User: The target is an iron-sulfur cluster biosynthesis protein from Actinoalloteichus.

Target sequence: MLAVTDAAAEAINDLRNAEGQPDTSGLRFDVDSENEEGAALAVSLCSEPDQEDQVVGSGPGARVFLSPGAVDYLRDKVLDVQPDEDGEMAFALLDQQT

Starting nanobody, numbered sequentially: QVQLQESGGGLEQPGGSLRLSCATSGVISNILALGWYRQAPGKQRELVATFIEGIFKLYADFVEGRFTISRDNAKNTVYLQMNGLRPEDTAVYYCHALVFDPEEGLDYSYWGQGTQVTVSS

Backbone model:
Amino acid sequence: MLAVTDAAAEAINDLRNAEGQPDTSGLRFDVDSENEEGAALAVSLCSEPDQEDQVVGSGPGARVFLSPGAVDYLRDKVLDVQPDEDGEMAFALLDQQT
Amino acid sequence: QVQLQESGGGLEQPGGSLRLSCATSGVISNILALGWYRQAPGKQRELVATFIEGIFKLYADFVEGRFTISRDNAKNTVYLQMNGLRPEDTAVYYCHALVFDPEEGLDYSYWGQGTQVTVSS
């Protein structure tokens, strides 16, 4: 299952607040199987999960929504937050392993 | 409805740098995500980096701090600065926009034609 760090949960709250979205909102990951060349991970801010989504979170109000394909795609990943070279905090997908 | 034009690809040595540009035009309201994917021959297309809601950034695990996504709103252009290039970064890089259509309540993907990045081994 995708792991979500406390820092990532806080950043999702910041994104939700910056966009004026309700407390039910979360960062949604989807795998687009329409691409004949394979699965493509997509990400967006959504006001609520789809019916088939799994909901993941590590803090109050912070939510990540995973489509069934995204559950499989992200099962060994961590969603974290790190500064990039511009000094801006950014979401990062990381391997859980070594 | 959204048009994407990539540029800036080329041939580099390991450790080199390239800067990719993606000019956006057309109907650019309701963009949920705007960023970069890549596809090497015989592999699945994979996310590299993207803006979410035009503000927040997300990077894939293999980026490892080497790439930086940025934007210039005055030029409707998104950039990918690629440093520390490795042979495994060789791929066609595509600009991608995810756009919400409120009439249909559906998200649509728009892709550019791609720009080739080649890192010699």

All structures and outcomes here come from computation, and none has been measured in an experiment.

What does L58E do to the binder?

Model: It makes a far poorer predicted binder. Leu58, in CDR2, rests against the target's Phe29 and Phe91, whereas the glutamate variant has no reliable docking arrangement. Burying a charge among aromatic rings is probably too costly. The starting design remains the reference.

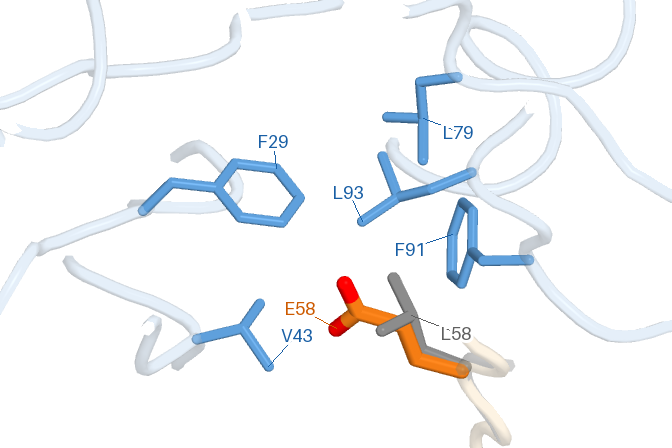
L58E overlaid on the reference pose near target Phe29, Val43 and Phe91, with the old side chain gray, the new one orange and target residues blue. In every panel, a dashed line is a polar contact in that particular model; only those that persist from model to model count as bonds in the text.

User: What about A33Y, in CDR1?

Model: Predicted affinity falls sharply. Ala33 only grazes the target's Val43, and with tyrosine the calculation cannot settle on a binding mode. There may be too little room for a ring.

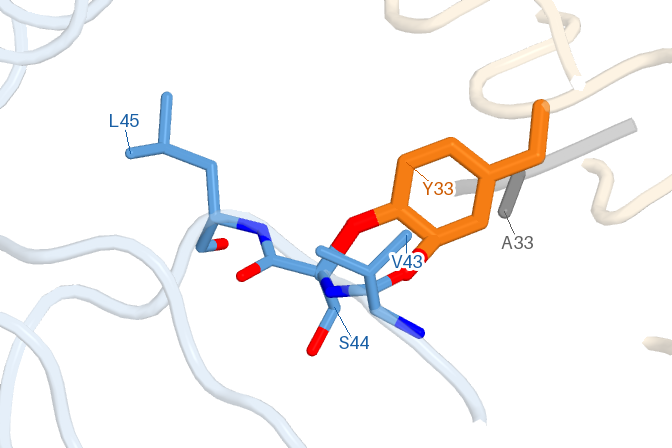
A33Y beside target Val43, Ser44 and Leu45.

User: How does I55R fare?

Model: It is predicted to bind more tightly and becomes the reference. Ile55, in CDR2, hardly reaches the target's Glu19. Arginine forms a salt bridge with it, hydrogen-bonds to the Ala18 backbone and lies against both helix residues. A long, positive side chain seems to suit this acidic spot, outweighing the lost contact between binder Gln44 and target Gly38.

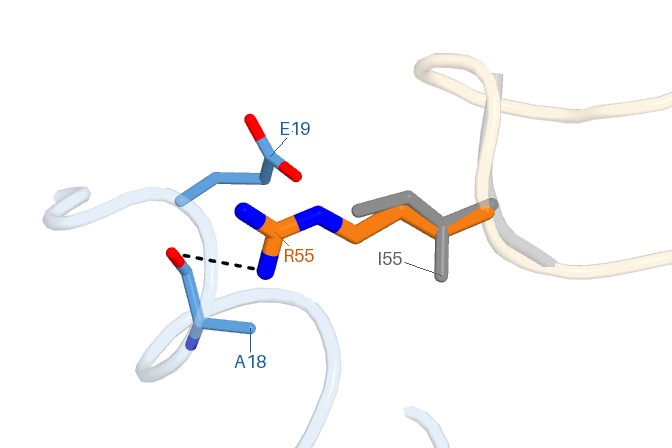
I55R with target Ala18 and Glu19.

User: And T50N, F56L and Y59F together?

Model: The calculation strongly disfavors them and gives no dependable pose. In the reference, these CDR2 residues have different roles: Thr50 brushes target Val43, Phe56 contacts Asp14, Leu15 and Phe91, and Tyr59 hydrogen-bonds to Asp84. Phenylalanine lacks the hydroxyl for that bond, but no single change can be blamed.

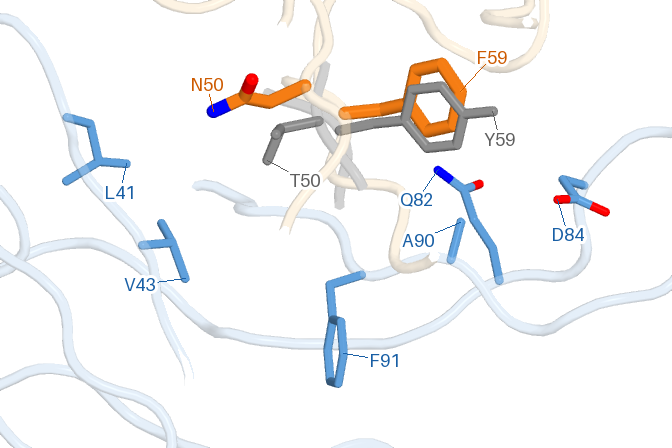
Y59F and T50N near target Val43, Asp84 and Phe91.

User: What happens with L32V, F56Q and L58R?

Model: This variant is predicted to bind much more weakly, with no clear placement on the target. Leu32, in CDR1, only skims target Ser44, but Phe56 and Leu58 cover a largely hydrophobic surface around Phe91. Polar and charged replacements plausibly fit badly there, though their effects are not separated.

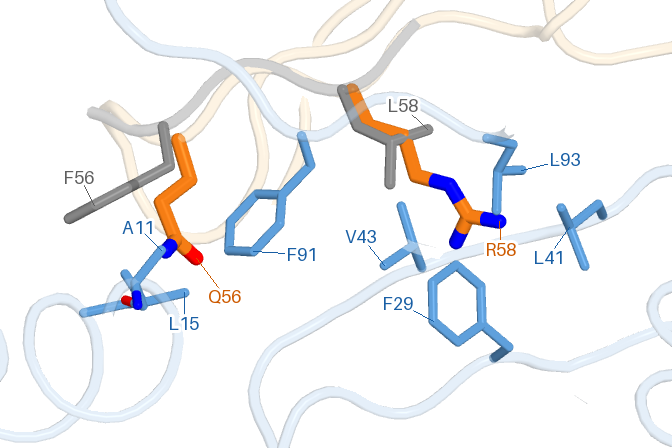
L58R and F56Q overlaid on the reference pose near target Leu15, Phe29 and Phe91.

User: What of R55E, F56I and L58M?

Model: Predicted affinity drops steeply, and no trustworthy complex emerges. Glutamate replaces the salt-bridge partner of target Glu19 with a like charge, while the other changes reshape the side chains against Phe91. Any of these could contribute.

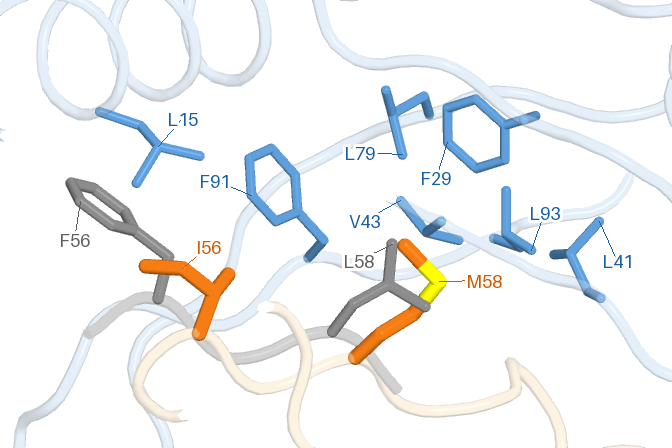
L58M and F56I near target Leu15, Phe29 and Phe91.

User: And F56M alone?

Model: The calculation favors it, so it joins Arg55 in the reference. Methionine gives up phenylalanine's contact with target Asp14, keeps Leu15 and Phe91, and adds Met89 and Ala90. The binder's Ile52 now reaches Phe91, and Arg55 reaches Leu15. A flexible hydrophobic chain may fit between helix and strand better than a rigid ring.

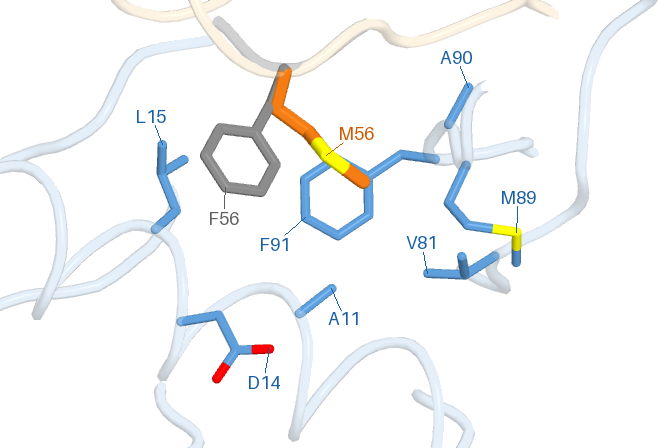
F56M among target Asp14, Leu15, Met89, Ala90 and Phe91.

User: Does S29G matter?

Model: Predicted affinity is essentially unchanged. Neither serine nor glycine at this CDR1 position makes lasting contact with the target, and the reference keeps Ser29.

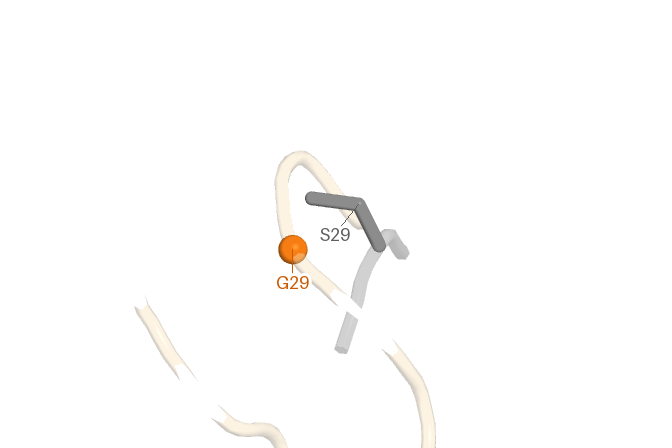
S29G, with no target residue close enough to draw.

User: What does L32Y do?

Model: It gives a poorer predicted binder. Leu32 sits against target Ser44 in the current reference, but tyrosine only brushes it. The binder's Asp61 also loses its backbone hydrogen bond with target Leu93, perhaps because the ring subtly alters how the nanobody sits.

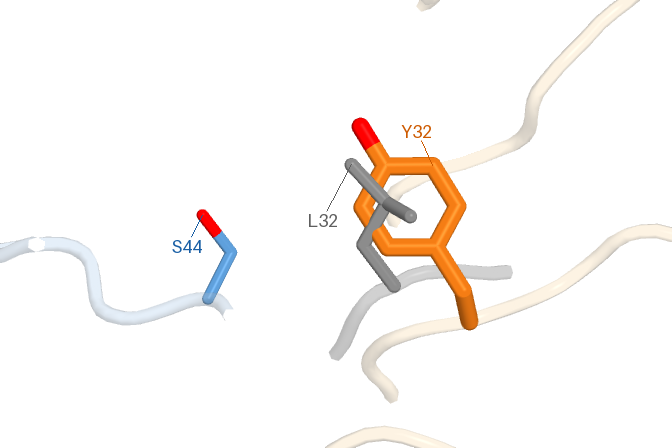
L32Y beside target Ser44.

User: How about L32V, I52T and M56L?

Model: They are heavily disfavored by the calculation. Val32 loses target Ser44. Thr52, in CDR2, gains a hydrogen bond to the Val43 backbone but surrenders isoleucine's contacts with Leu27, Ser44 and Phe91. Leu56 trades Met89 and Ala90 for Leu27. The binder's Arg55 and Leu58 lose packing too, so the new bond apparently cannot offset a looser hydrophobic core.

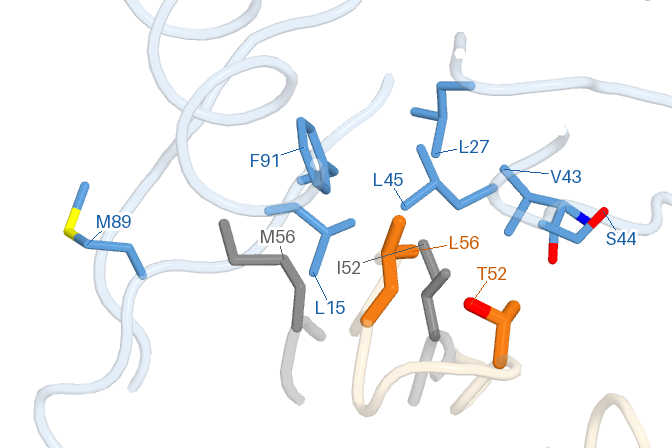
M56L and I52T near target Leu15, Leu27, Val43 and Phe91.

User: What is the effect of Y59H?

Model: Predicted affinity falls a long way. Tyr59 hydrogen-bonds to target Asp84, lies against Asp84 and Ala90, and pairs its backbone with Phe91 and Leu93. Histidine retains only the Phe91 backbone bond, and binder Thr68 loses target Asp86. The smaller ring seems unable to span this strand edge.

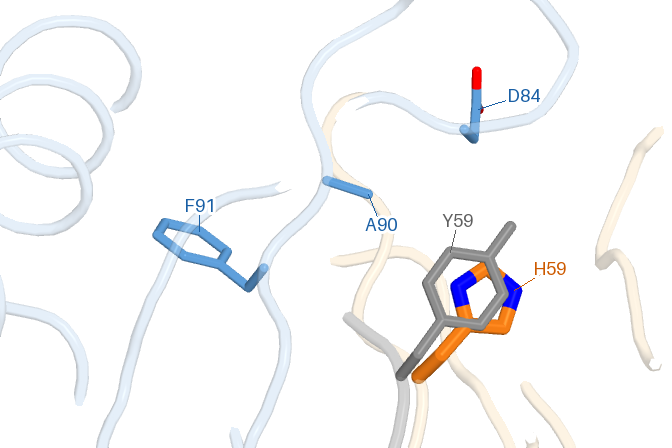
Y59H with target Asp84, Ala90 and Phe91.

User: And L98H, in CDR3?

Model: The calculation rates it about level with the reference, which stays. Leu98 skims target Val43 and Ser44, and histidine skims only Ser44, while binder Gln44 picks up target Ala39. Little seems to depend on such glancing contact.

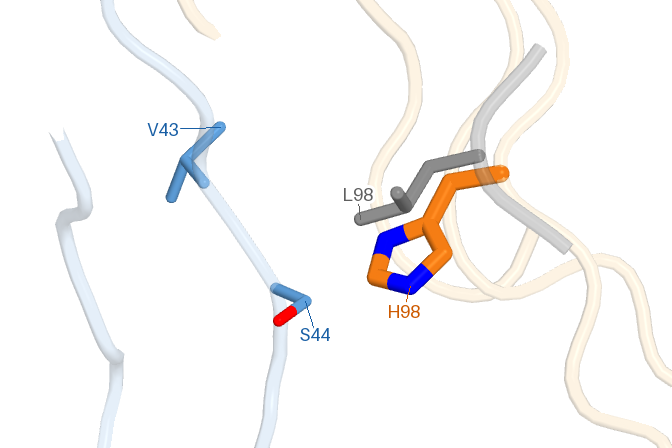
L98H near target Val43 and Ser44.

User: What about I52F, R55I and Y59F?

Model: The result is a much poorer predicted binder, in a shifted pose. Phe52 keeps its hydrophobic partners but loses target Ser44. Ile55 lets go of the helix, including the Glu19 salt bridge, and Phe59 keeps its backbone pairing but loses Asp84. New framework hydrogen bonds to target Glu37 do not appear to compensate.

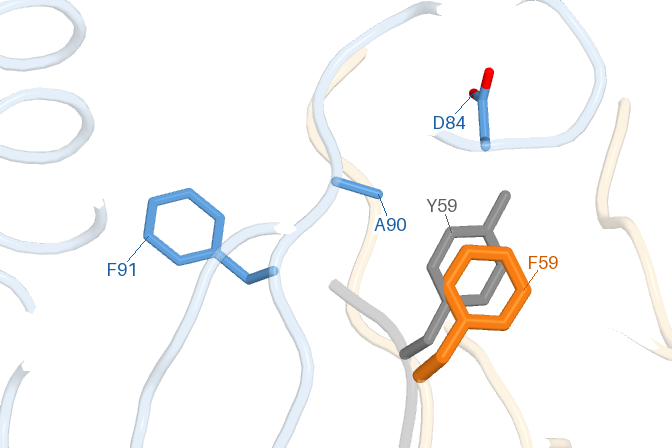
Y59F with target Asp84, Ala90 and Phe91.

User: How does L58G turn out?

Model: It is predicted to bind far more weakly, with no credible pose. Glycine removes the side chain that meets target Phe29, Val43 and Phe91, and loosens the backbone. Together with L58E, this suggests that the site needs hydrophobic filling as well as freedom from charge.

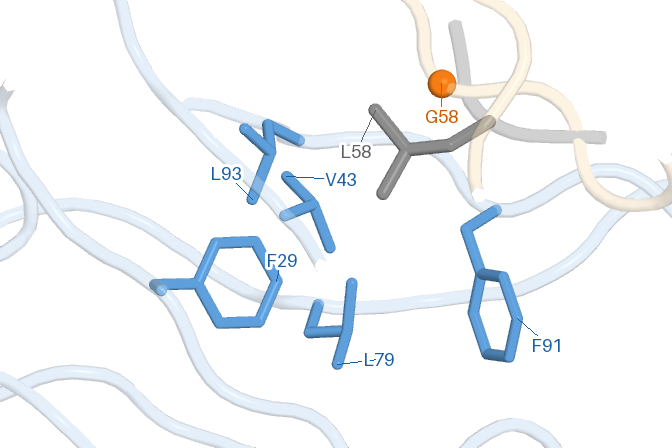
L58G facing target Phe29, Val43 and Phe91.

User: And A33F?

Model: It is strongly disfavored by the calculation. The ring contacts target Val43, Ser44 and Leu45, well beyond alanine's reach, but the framework contacts rearrange. Binder Tyr37 moves from target Ala40 and Leu41 to Ala42, losing its hydrogen bond to the Leu41 backbone, with which binder Leu47 now pairs. As with tyrosine, bulk here probably disturbs the surrounding fit.

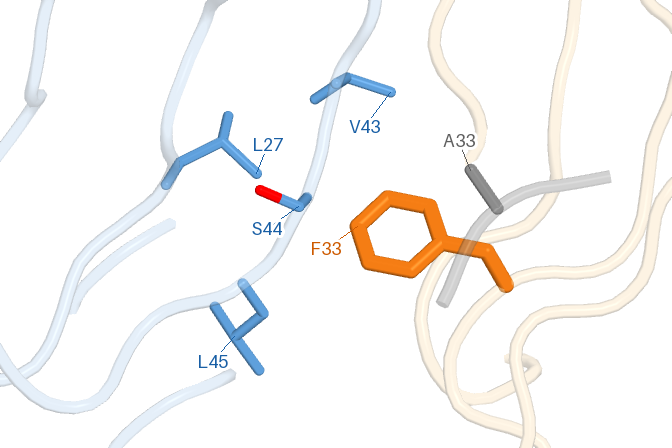
A33F near target Val43, Ser44 and Leu45.

User: What do L32V, Y59F and L98F do?

Model: Predicted affinity falls substantially. Val32 leaves target Ser44, Phe59 loses Asp84, and Phe98 settles on Ala42. Despite some new contacts elsewhere, binder Lys57 loses its salt bridge to target Glu88, and Met56 and Leu58 lose Met89 and Phe29 respectively. The missing hydroxyl is a recurring suspect, but Y59F is never tried alone.

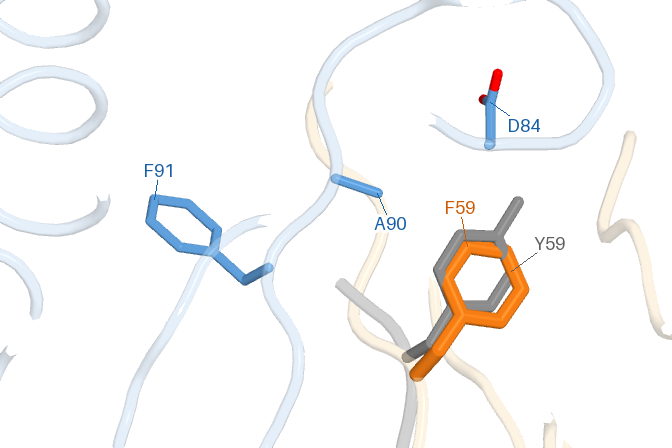
Y59F beside target Asp84, Ala90 and Phe91.

User: How about L32K, G54L and Y108F?

Model: This is a better predicted binder, and it becomes the reference. Lys32 swaps leucine's packing on target Ser44 for light contact along Ser44, Leu45 and Cys46. Positions 54 in CDR2 and 108 in CDR3 have no persistent target contact before or after. Elsewhere, binder Gln39 gains a hydrogen bond to the target's Glu37 backbone, Ile52 reaches Leu15, and Lys57 settles against Glu88. The benefit may be indirect, and the contacts do not reveal which change supplies it.

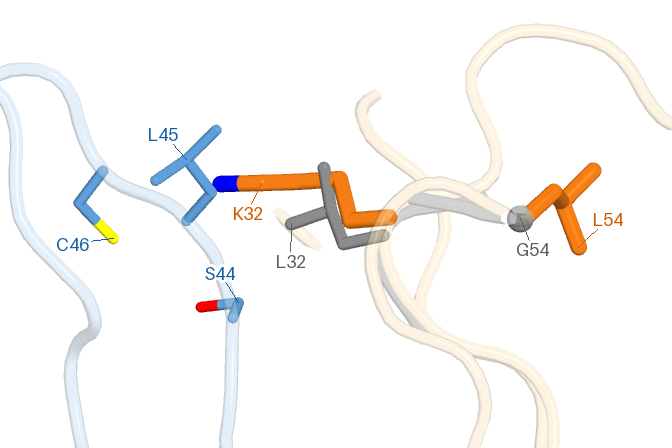
L32K and G54L with target Ser44, Leu45 and Cys46.

User: Which design is best overall?

Model: The one carrying L32K, G54L, I55R, F56M and Y108F, which is a far better predicted binder than the start and has a confidently modelled interface.

Final sequence: QVQLQESGGGLEQPGGSLRLSCATSGVISNIKALGWYRQAPGKQRELVATFIELRMKLYADFVEGRFTISRDNAKNTVYLQMNGLRPEDTAVYYCHALVFDPEEGLDFSYWGQGTQVTVSS

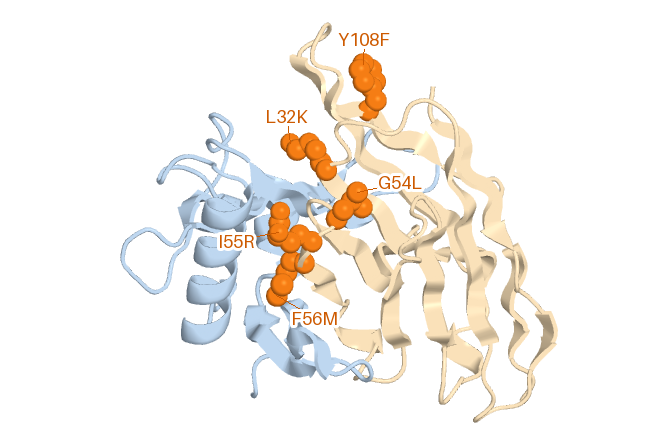
The final complex, with the target pale blue, the binder pale orange and side chains that differ from the start as orange spheres.

User: What does this target want from a binder?

Model: The predictions favor an interface led by CDR2. At its center, binder Ile52, Met56 and Leu58 surround target Phe91 and between them cover Leu15, Leu27, Phe29 and Val43. These positions appear to want well-fitting hydrophobic side chains, with methionine preferred over phenylalanine at 56.

Around that core, the predictions favor partners for the target's acidic residues: Arg55 for Glu19, tyrosine at 59 for Asp84, and the backbone of 59 paired with Phe91 and Leu93. Binder Lys57 bridges to Asp84, Asp86 and Glu88. In the framework, Tyr37 holds target Leu41, Gln39 and Arg45 engage Glu37, and Asp61 meets Lys77, although neither these binder residues nor Lys57 is varied.

The calculations argue against charge or glycine at 58, histidine at 59, aromatic rings at 33 and tyrosine at 32. Combinations that remove Arg55 or the Tyr59 hydroxyl also fare poorly, while positions 29 and 98 tolerate the single changes tried.